Engineer: The target is a glutaredoxin-like protein from Paulinella.

Target sequence: MQLILFTRPGCCLCEGLAKRLALISLPFSIILVNIDKSSKLKLIYNYRVPVLAQRLNGECRELAVISPRLKGTGLMNWLTRNIEL

Starting nanobody, numbered sequentially along the chain: QVQLVESGGGLVQAGGSLRLSCAASGATDSINKMTWFRQAPGKEREFVAAVLVLFGVTTYLPSVKGRFTISRDNAKNTVYLQMSSLKPEDTAVYYCGGIRNIGPPRGNSADYWGQGTQVTVSS

Folding the sequences together gives this model.
Amino acid sequence: MQLILFTRPGCCLCEGLAKRLALISLPFSIILVNIDKSSKLKLIYNYRVPVLAQRLNGECRELAVISPRLKGTGLMNWLTRNIEL
Amino acid sequence: QVQLVESGGGLVQAGGSLRLSCAASGATDSINKMTWFRQAPGKEREFVAAVLVLFGVTTYLPSVKGRFTISRDNAKNTVYLQMSSLKPEDTAVYYCGGIRNIGPPRGNSADYWGQGTQVTVSS
């Protein structure tokens, strides 16, 4: 199981979320994807980033929008409640 | 394929400075975090510093914070470790690592490794 953060350069909310995710220890990987490197991904995510999605069994499922104020243990607990195992 | 090549190691007196470089080549788009690790003789490899490639967010081992600075030149695909106020306990082989996962590394591991560069700090 893996999380994907769809992002773009210059996105302040994306940078903030990436920074907060980089500080928490999780039993799974979080991968950044720069949507500007794919016309397909831009079509899907262009004005929607940041989008956090779960990759499970070859399927991607978008998670709910994460509050900009959620960090540390609160963010970890939120992820645990919102990720399917 | 990704190749990482470190340079800039050497012998330096305590209190001195060194700048390490790590040049990345190949399919580097898959690398989301660049990391420096170090390993002293008889010790386990330890995390030193990391930078998120896309956003420039940095993280440091507490004992080097304020003395070491990680930075990246996007145009050259090169990561630097500027080391100042060096101490004998900083003596180690320094390794550059490329990592796809942005979270804290598990077991001080990377997906891609350089060969390492020796740093020796004499008192």
């Amino acid at each position: 199981m893996q999380l994907i953060l769809f992002t773009r350069p210059g996105c302040c909310l994306c940078e903030g979320l990436a920074k907060r995710l980089a500080l928490i220890s999780l039993p799974f990987s979080i991968i950044l994807v720069n949507i500007d490197k794919s016309s397909k991904l831009k079509l899907i995510y262009n004005y929607r980033v940041p989008v956090l999605a779960q990759r499970l069994n070859g399927e991607c499922r978008e998670l709910a929008v994460i509050s900009p104020r959620l960090k540390g243990t609160g963010l970890m607990n939120w992820l645990t409640r919102n990720i399917e195992l | 394929q990704v190749q990482l090549v470190e340079s800039g190691g050497g012998l330096v007196q305590a209190g001195g400075s060194l700048r390490l470089s790590c040049a990345a080549s190949g399919a580097t788009d898959s690398i989301n975090k660049m990391t420096w690790f170090r390993q002293a003789p008889g010790k386990e490899r330890e995390f030193v510093a990391a930078v998120l490639v896309l956003f420039g967010v940095t993280t440091y081992l507490p004992s080097v914070k304020g003395r070491f600075t990680i930075s990246r030149d996007n145009a050259k695909n090169t990561v630097y470790l500027q080391m100042s106020s060096l101490k004998p306990e900083d003596t180690a082989v320094y390794y550059c690592g490329g990592i796809r996962n942005i979270g804290p590394p598990r077991g001080n591991s990377a997906d891609y490794w350089g060969q390492g560069t020796q740093v020796t700090v004499s008192s």

Analyst: All structures and effects discussed here come from computation, not from experiment.

Engineer: The first candidate is F55L. The binder's Phe55, in CDR2, rests against the target's Thr7, Cys14, Glu15, Ala18 and Leu32. What does the substitution do to the strength of the complex?

Analyst: It is predicted to weaken it greatly, so the starting nanobody remains the working design. No reliable bound arrangement emerges. In this setting, the smaller leucine may cover that patch less well than the ring.

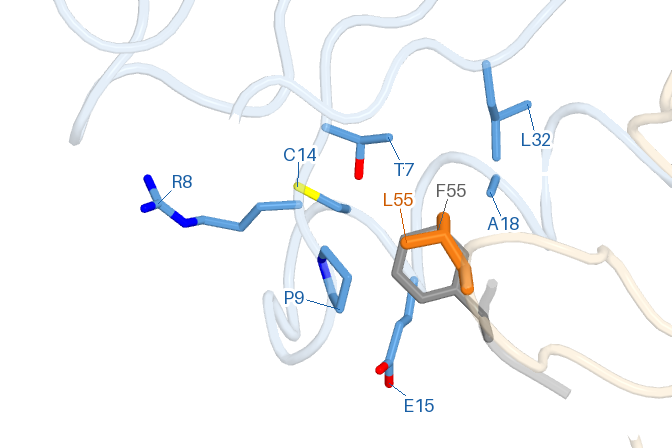
F55L is shown near target Thr7, Cys14, Glu15, Ala18 and Leu32, with the old side chain gray, the new one orange and target residues blue. These views use one predicted model apiece and draw its polar contacts as dashes; only those that persist from model to model count as bonds in the text.

Engineer: Next come N32Q, K33R and S109N together. The binder's Asn32, in CDR1, touches target Leu32 and hydrogen-bonds to its backbone, while Lys33 and Ser109 have no lasting contact with the target. Would you keep this candidate or drop it?

Analyst: Keep it; predicted binding improves, and it becomes the working design. Gln32 retains the hydrogen bond and also reaches target Ile31, Arg33 grazes target Ala22, and Asn109 stays unengaged. Binder Leu54 shifts from target Pro9 to Leu32. The binder loses Asp29's salt bridge to target Lys37 and Asn101's hydrogen bond to target Ile30. Glutamine's longer reach may help, but no single substitution can take the credit.

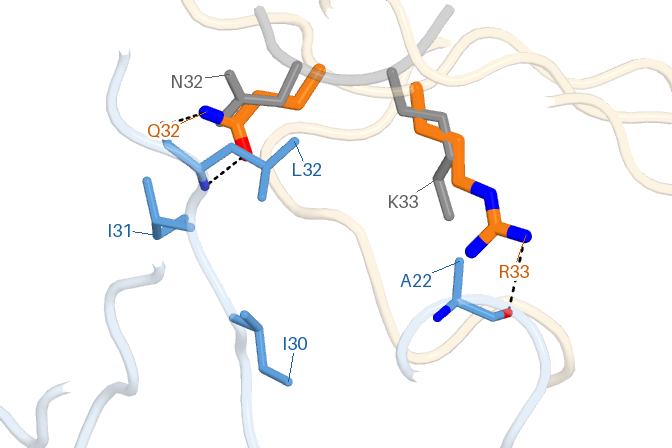
N32Q and K33R are shown with target Ala22, Ile30, Ile31 and Leu32.

Engineer: The binder's Arg33 only grazes target Ala22. Does R33D do anything to binding at all?

Analyst: Yes, it sharply weakens predicted binding, so Arg33 stays. The binder cannot be placed with confidence. A short, negative side chain may suit this spot poorly, though so light a contact hardly explains the size of the loss.

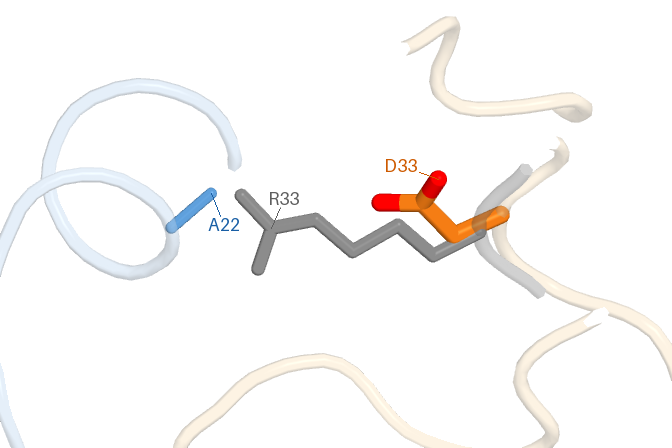
R33D is shown beside target Ala22.

Engineer: The binder's Gln32 lies against target Ile31 and Leu32, hydrogen-bonding to the latter's backbone. Will Q32Y let the binder engage the target more strongly?

Analyst: No, far less strongly in the prediction, which finds no dependable complex. A rigid aromatic ring probably cannot reproduce the flexible amide's bond to the strand.

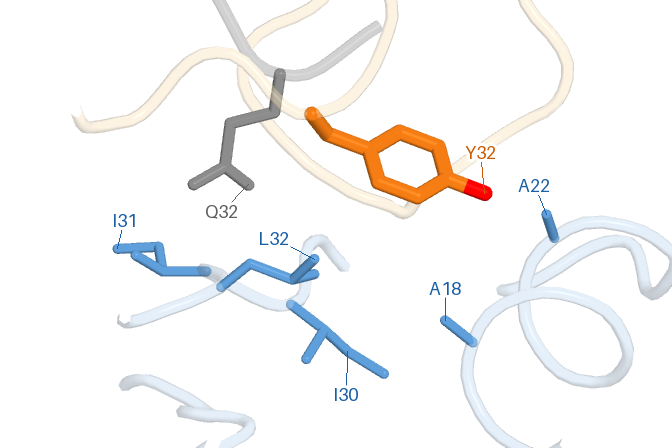
Q32Y is shown with target Ile30, Ile31 and Leu32.

Engineer: Now take F55A, G103R and P105T. Binder Phe55 covers the patch around target Cys14, while in CDR3 Gly103 brushes target Ile30 and Pro105 brushes target Ala22. What do these do to the strength of the complex?

Analyst: They are expected to weaken it severely and are discarded. The binding geometry is uncertain. Alanine would leave much of the ring's space empty, but either CDR3 substitution could also contribute.

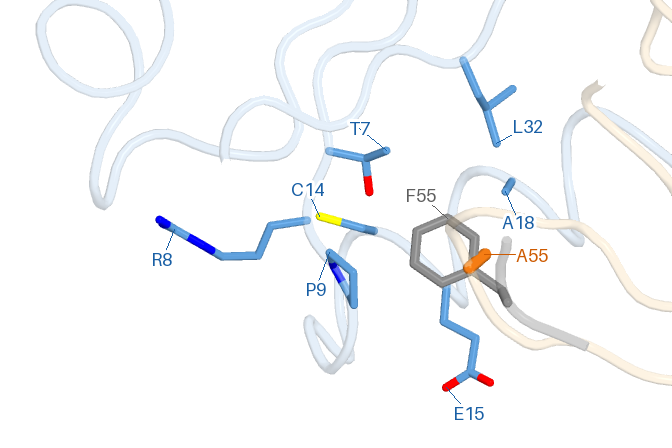
F55A is shown with target Thr7, Cys14, Glu15 and Leu32.

Engineer: Another candidate combines Q32W, T59M and G103I. Binder Gln32 bonds to the backbone of target Leu32, and Thr59 and Gly103 lightly touch target Leu23 and Ile30, respectively. Would you keep it or drop it?

Analyst: Drop it; predicted binding suffers badly, with no trustworthy placement. Each substitution adds bulk, so crowding is plausible, but their effects cannot be separated.

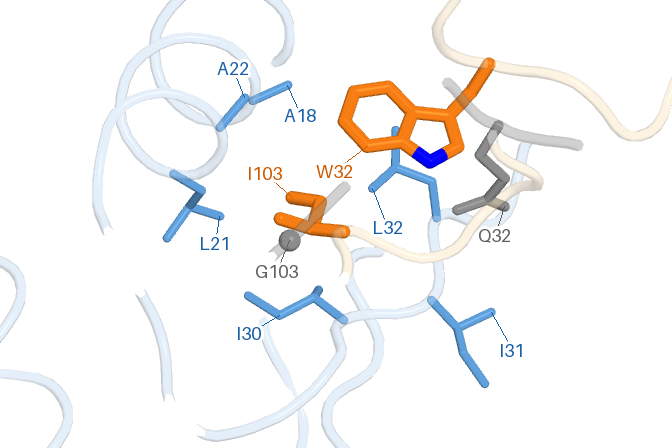
G103I and Q32W are shown with target Leu21, Ala22, Ile30 and Leu32.

Engineer: The binder's Arg100, in CDR3, just reaches target Ile31. Does R100L do anything to binding at all?

Analyst: Not really; it is predicted to be neutral, so Arg100 stays. Leucine makes the same marginal contact, suggesting that the positive charge contributes little here.

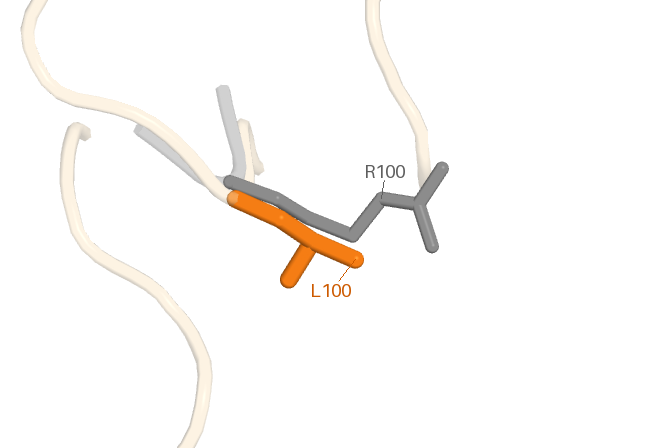
R100L is shown with no target residue close enough to draw.

Engineer: The binder's Ile102 nestles against target Ala18, Ile30 and Leu32, and its backbone hydrogen-bonds to that of Ile30. Will I102W let the binder engage more strongly?

Analyst: No, the modelled binding is much weaker, and no convincing fit emerges. Tryptophan is probably too large for this space between the target's helix and strand, and could pry the paired backbones apart.

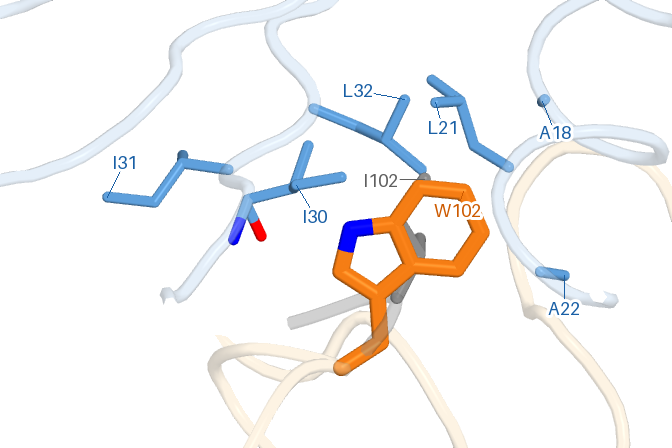
I102W is shown among target Ala18, Leu21, Ile30 and Leu32.

Engineer: The binder's Pro105 makes only glancing contact with target Ala22. What does P105G do to the strength of the complex?

Analyst: Nothing notable is predicted, and the working design keeps proline. Glycine has no persistent target contact, so neither the ring's light touch nor its stiffness seems essential.

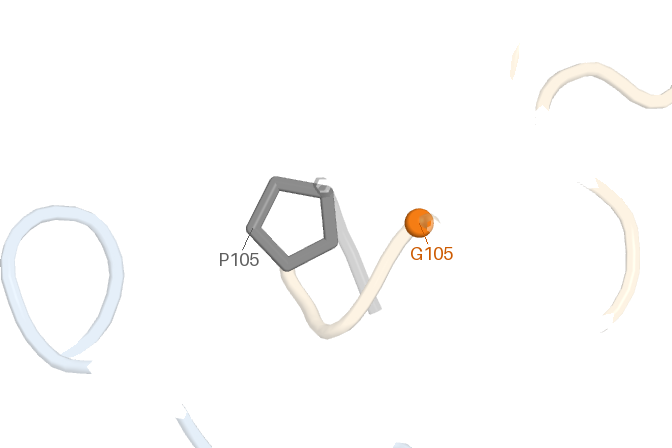
P105G is shown with the old binder laid onto the new pose and no target residue close enough to draw.

Engineer: The binder's Gly103 skims target Ile30. Would you keep G103Y or drop it?

Analyst: Drop it; computed binding suffers, and the binder's position becomes uncertain. Glycine has no side chain and permits unusual backbone angles, either of which may help CDR3 lie close to the target.

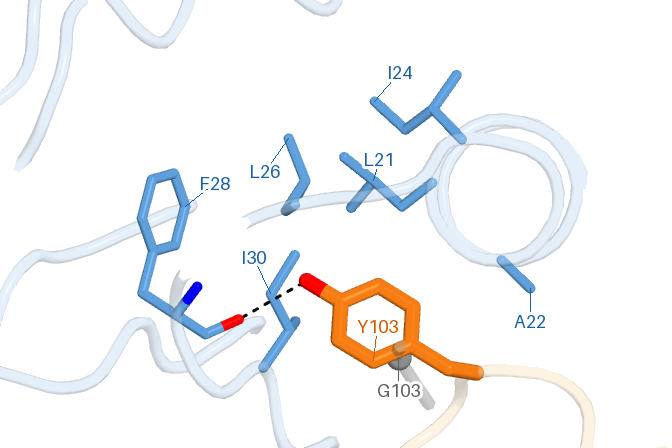
G103Y is shown with target Leu21, Ile24, Phe28 and Ile30.

Engineer: Consider R33G, F55V and R106F. Binder Arg33 grazes target Ala22, Phe55 fills the patch around target Cys14, and Arg106 has no stable partner on the target. Does this combination do anything to binding?

Analyst: Yes, it is predicted to weaken it greatly, so none of it carries forward. The new contacts cannot be assigned reliably. Shortening the side chains at 33 and 55 may remove support, but the blame cannot be divided.

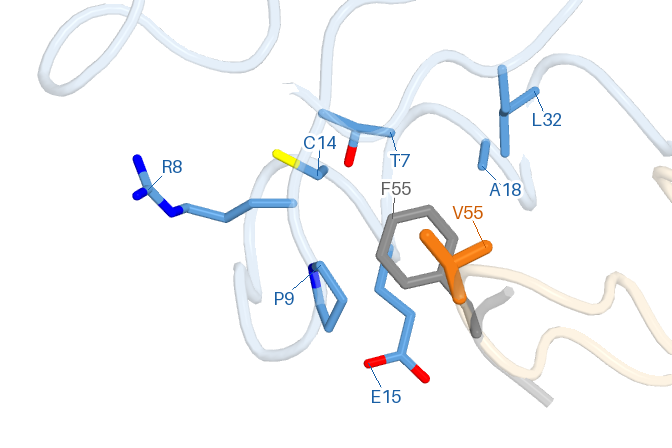
F55V is shown with target Thr7, Cys14, Ala18 and Leu32.

Engineer: Next are F55D, V57Q and N101I. Binder Phe55's patch includes target Glu15, Val57 leans on target Glu15 and Lys19, and Asn101 meets target Ser29. Will these let the binder engage more strongly?

Analyst: No, far less strongly by prediction, with no credible bound structure. Burying aspartate near the like-charged target Glu15 could be costly, although the other substitutions may matter too.

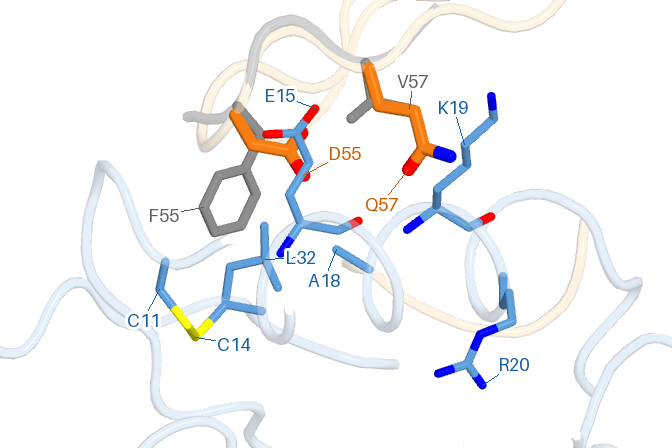
F55D and V57Q are shown near target Cys14, Glu15 and Lys19, with the variant laid onto the earlier design's pose.

Engineer: F55K puts a positive charge where the binder's ring meets target Glu15, Cys14 and Leu32. What does that do to the strength of the complex?

Analyst: It is expected to weaken it drastically, so Phe55 stays. No settled arrangement supports a salt bridge to target Glu15. The patch seems to prefer nonpolar cover to a charged group.

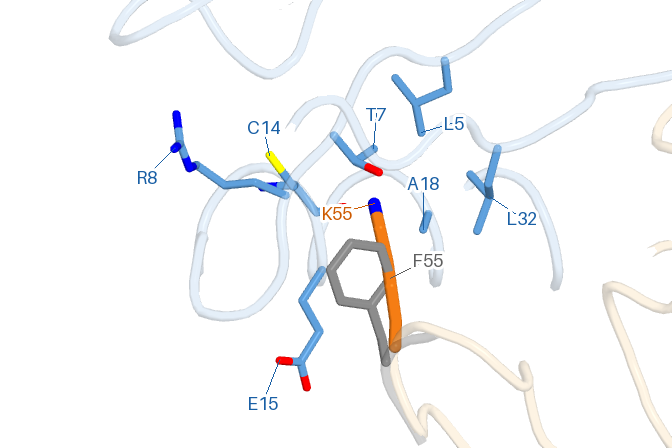
F55K is shown near target Thr7, Cys14, Glu15 and Leu32, with the variant laid onto the earlier design's pose.

Engineer: The binder's Asn101, in CDR3, sits against target Ser29. Would you keep N101H or drop it?

Analyst: Keep it; predicted binding improves greatly, making this the working design. His101 also sits against target Ser29. Its flat, polar ring may fit the strand's surface better, but the unchanged contact does not explain so large a gain.

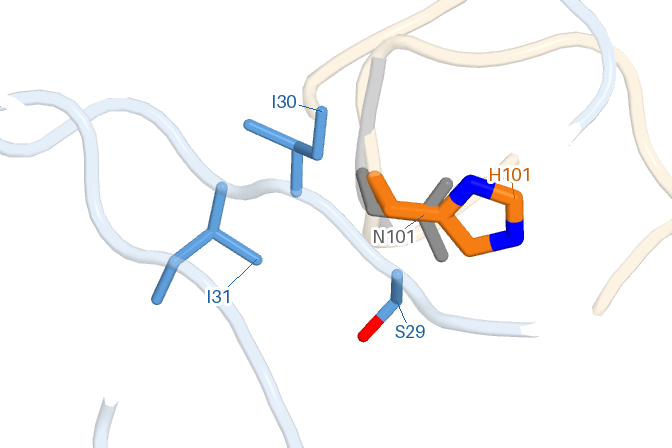
N101H is shown with target Ser29, Ile30 and Ile31.

Engineer: The binder's Val57, in CDR2, leans on Glu15 and Lys19 of the target's helix. Does V57N do anything to binding at all?

Analyst: Yes, it weakens modelled binding, so valine stays. Asn57 retains target Lys19 but loses Glu15. Binder Leu52 leaves target Ala18, which binder Ile102 now touches, and binder Thr59 leaves target Leu23. Valine probably suits the hydrocarbon stems of those charged helix residues better than a polar amide does.

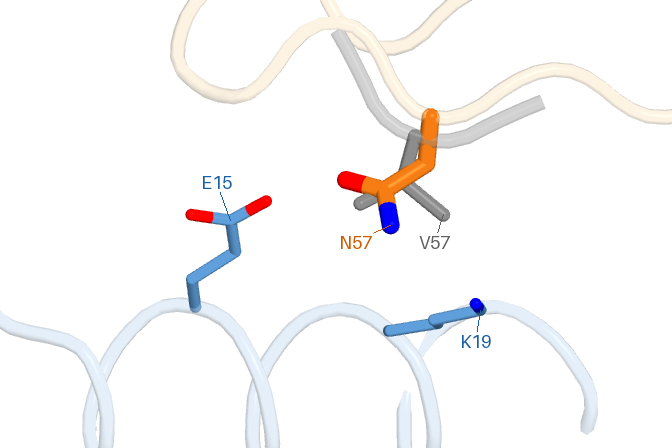
V57N is shown with target Glu15 and Lys19.

Engineer: In the current working design, Arg33 hydrogen-bonds to the backbone of target Ala22. Will R33G alone let the binder engage more strongly?

Analyst: No, much less strongly according to the prediction, and no clear docking remains. Glycine cannot supply that side-chain bond. Together with R33D, this suggests that the position favors a long hydrogen-bond donor.

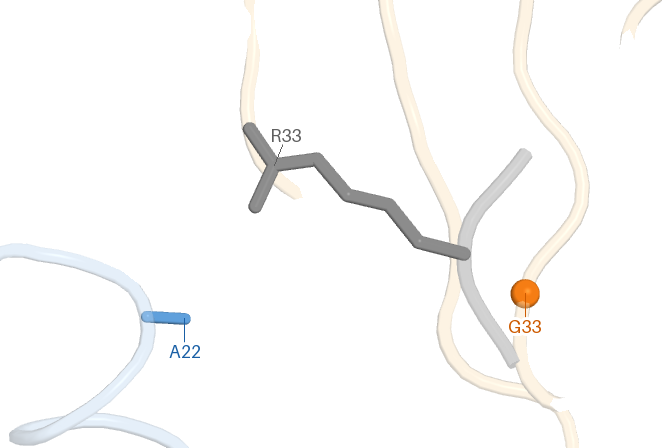
R33G is shown beside target Ala22.

Engineer: Now F55L comes with T59V and I102T. Binder Phe55 covers target Thr7, Cys14, Glu15, Ala18 and Leu32, and Thr59 touches target Leu23. Binder Ile102 contacts target Ile30 and Leu32, pairing backbones with Ile30. What do these do to the strength of the complex?

Analyst: They are predicted to strengthen it, and all three enter the working design. Leu55 holds the same patch except for target Ala18, and Val59 still meets target Leu23. Thr102 preserves the backbone pairing, adds a side-chain hydrogen bond to target Ile30's backbone, and touches target Ile31 and Leu32. Binder Leu54 gains target Val33, and binder Thr58's backbone bonds to target Lys19.

F55L alone fared badly in the starting design, so its effect apparently depends on the surrounding sequence. Which substitution drives this gain is unresolved.

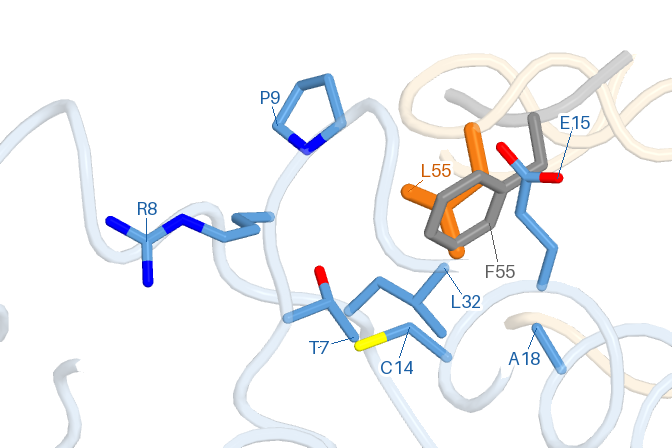
F55L is shown with target Thr7, Cys14, Glu15, Ala18 and Leu32.

Engineer: T102I restores the binder's isoleucine, replacing the threonine that bonds to target Ile30 and touches Ile31 and Leu32. Would you keep it or drop it?

Analyst: Keep it; computed binding improves, and this becomes the working design. Ile102 retains the backbone pairing and presses against target Leu21, Ile30 and Leu32, although binder Leu54 loses target Val33 and binder Pro104 loses target Leu23. Filling this hydrophobic space appears to be worth more than threonine's extra hydrogen bond, so the previous gain probably came despite I102T.

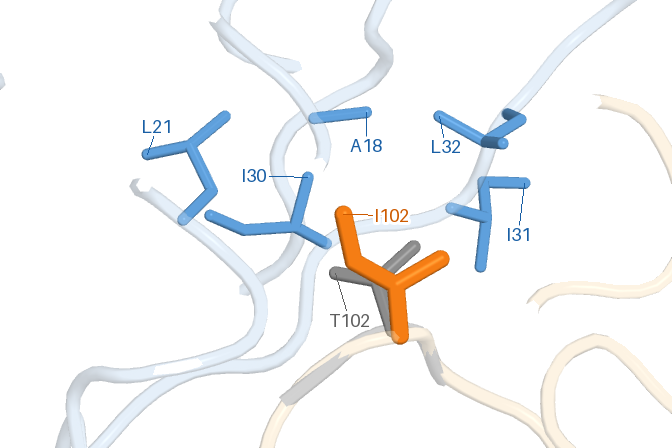
T102I is shown among target Ala18, Leu21, Ile30 and Leu32.

Engineer: The binder's Arg100 still only brushes target Ile31. Does R100Y do anything to binding at all?

Analyst: Not really; predicted binding is about the same, so Arg100 stays. Tyrosine likewise only brushes target Ile31, while binder Pro104 picks up target Ser25. As with leucine, the side chain seems too peripheral to matter much.

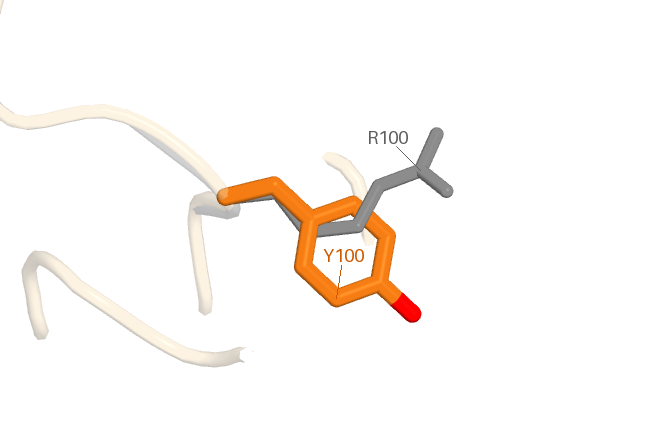
R100Y is shown with no target residue near enough to draw.

Engineer: Which design comes out best overall?

Analyst: The one carrying N32Q, K33R, F55L, T59V, N101H and S109N. It is predicted to bind far better than the starting nanobody, and its interface is modelled with confidence.

Final sequence: QVQLVESGGGLVQAGGSLRLSCAASGATDSIQRMTWFRQAPGKEREFVAAVLVLLGVTVYLPSVKGRFTISRDNAKNTVYLQMSSLKPEDTAVYYCGGIRHIGPPRGNNADYWGQGTQVTVSS

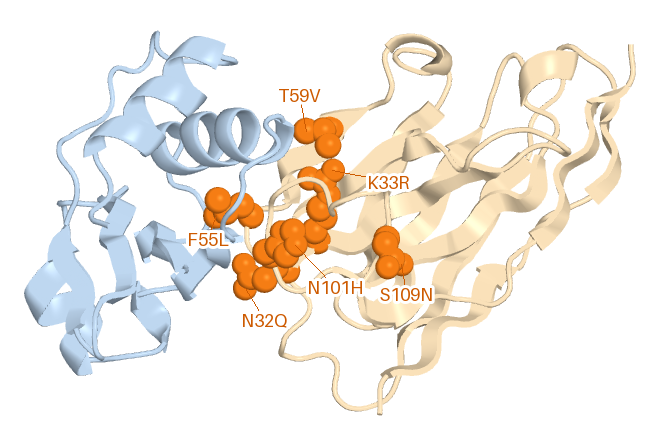
The whole final complex is shown with the target pale blue, the binder pale orange and side chains that differ from the start as orange spheres.

Engineer: What does this target want from a binder?

Analyst: The predictions favor gripping both its strand from Ser29 to Asn34 and the neighboring helix. Along the strand, they favor histidine at binder position 101 against target Ser29, and isoleucine at 102, pairing with target Ile30's backbone while filling the space by target Leu21 and Leu32. Binder Gln32 offers a flexible amide to target Leu32's backbone, and binder Leu54 covers target Leu32 and Asn34.

Along the helix, they favor a nonpolar face made of binder Leu52, Val57, Val59 and Pro104, with binder Arg33 reaching target Ala22's backbone. Binder position 55 calls for a sizeable hydrophobic side chain: phenylalanine, or leucine in the later sequence context.

They disfavor charge at binder position 55, large aromatics at 32, 102 and 103, glycine or aspartate at 33, and asparagine at 57. The single substitutions at 100 and 105 make little predicted difference.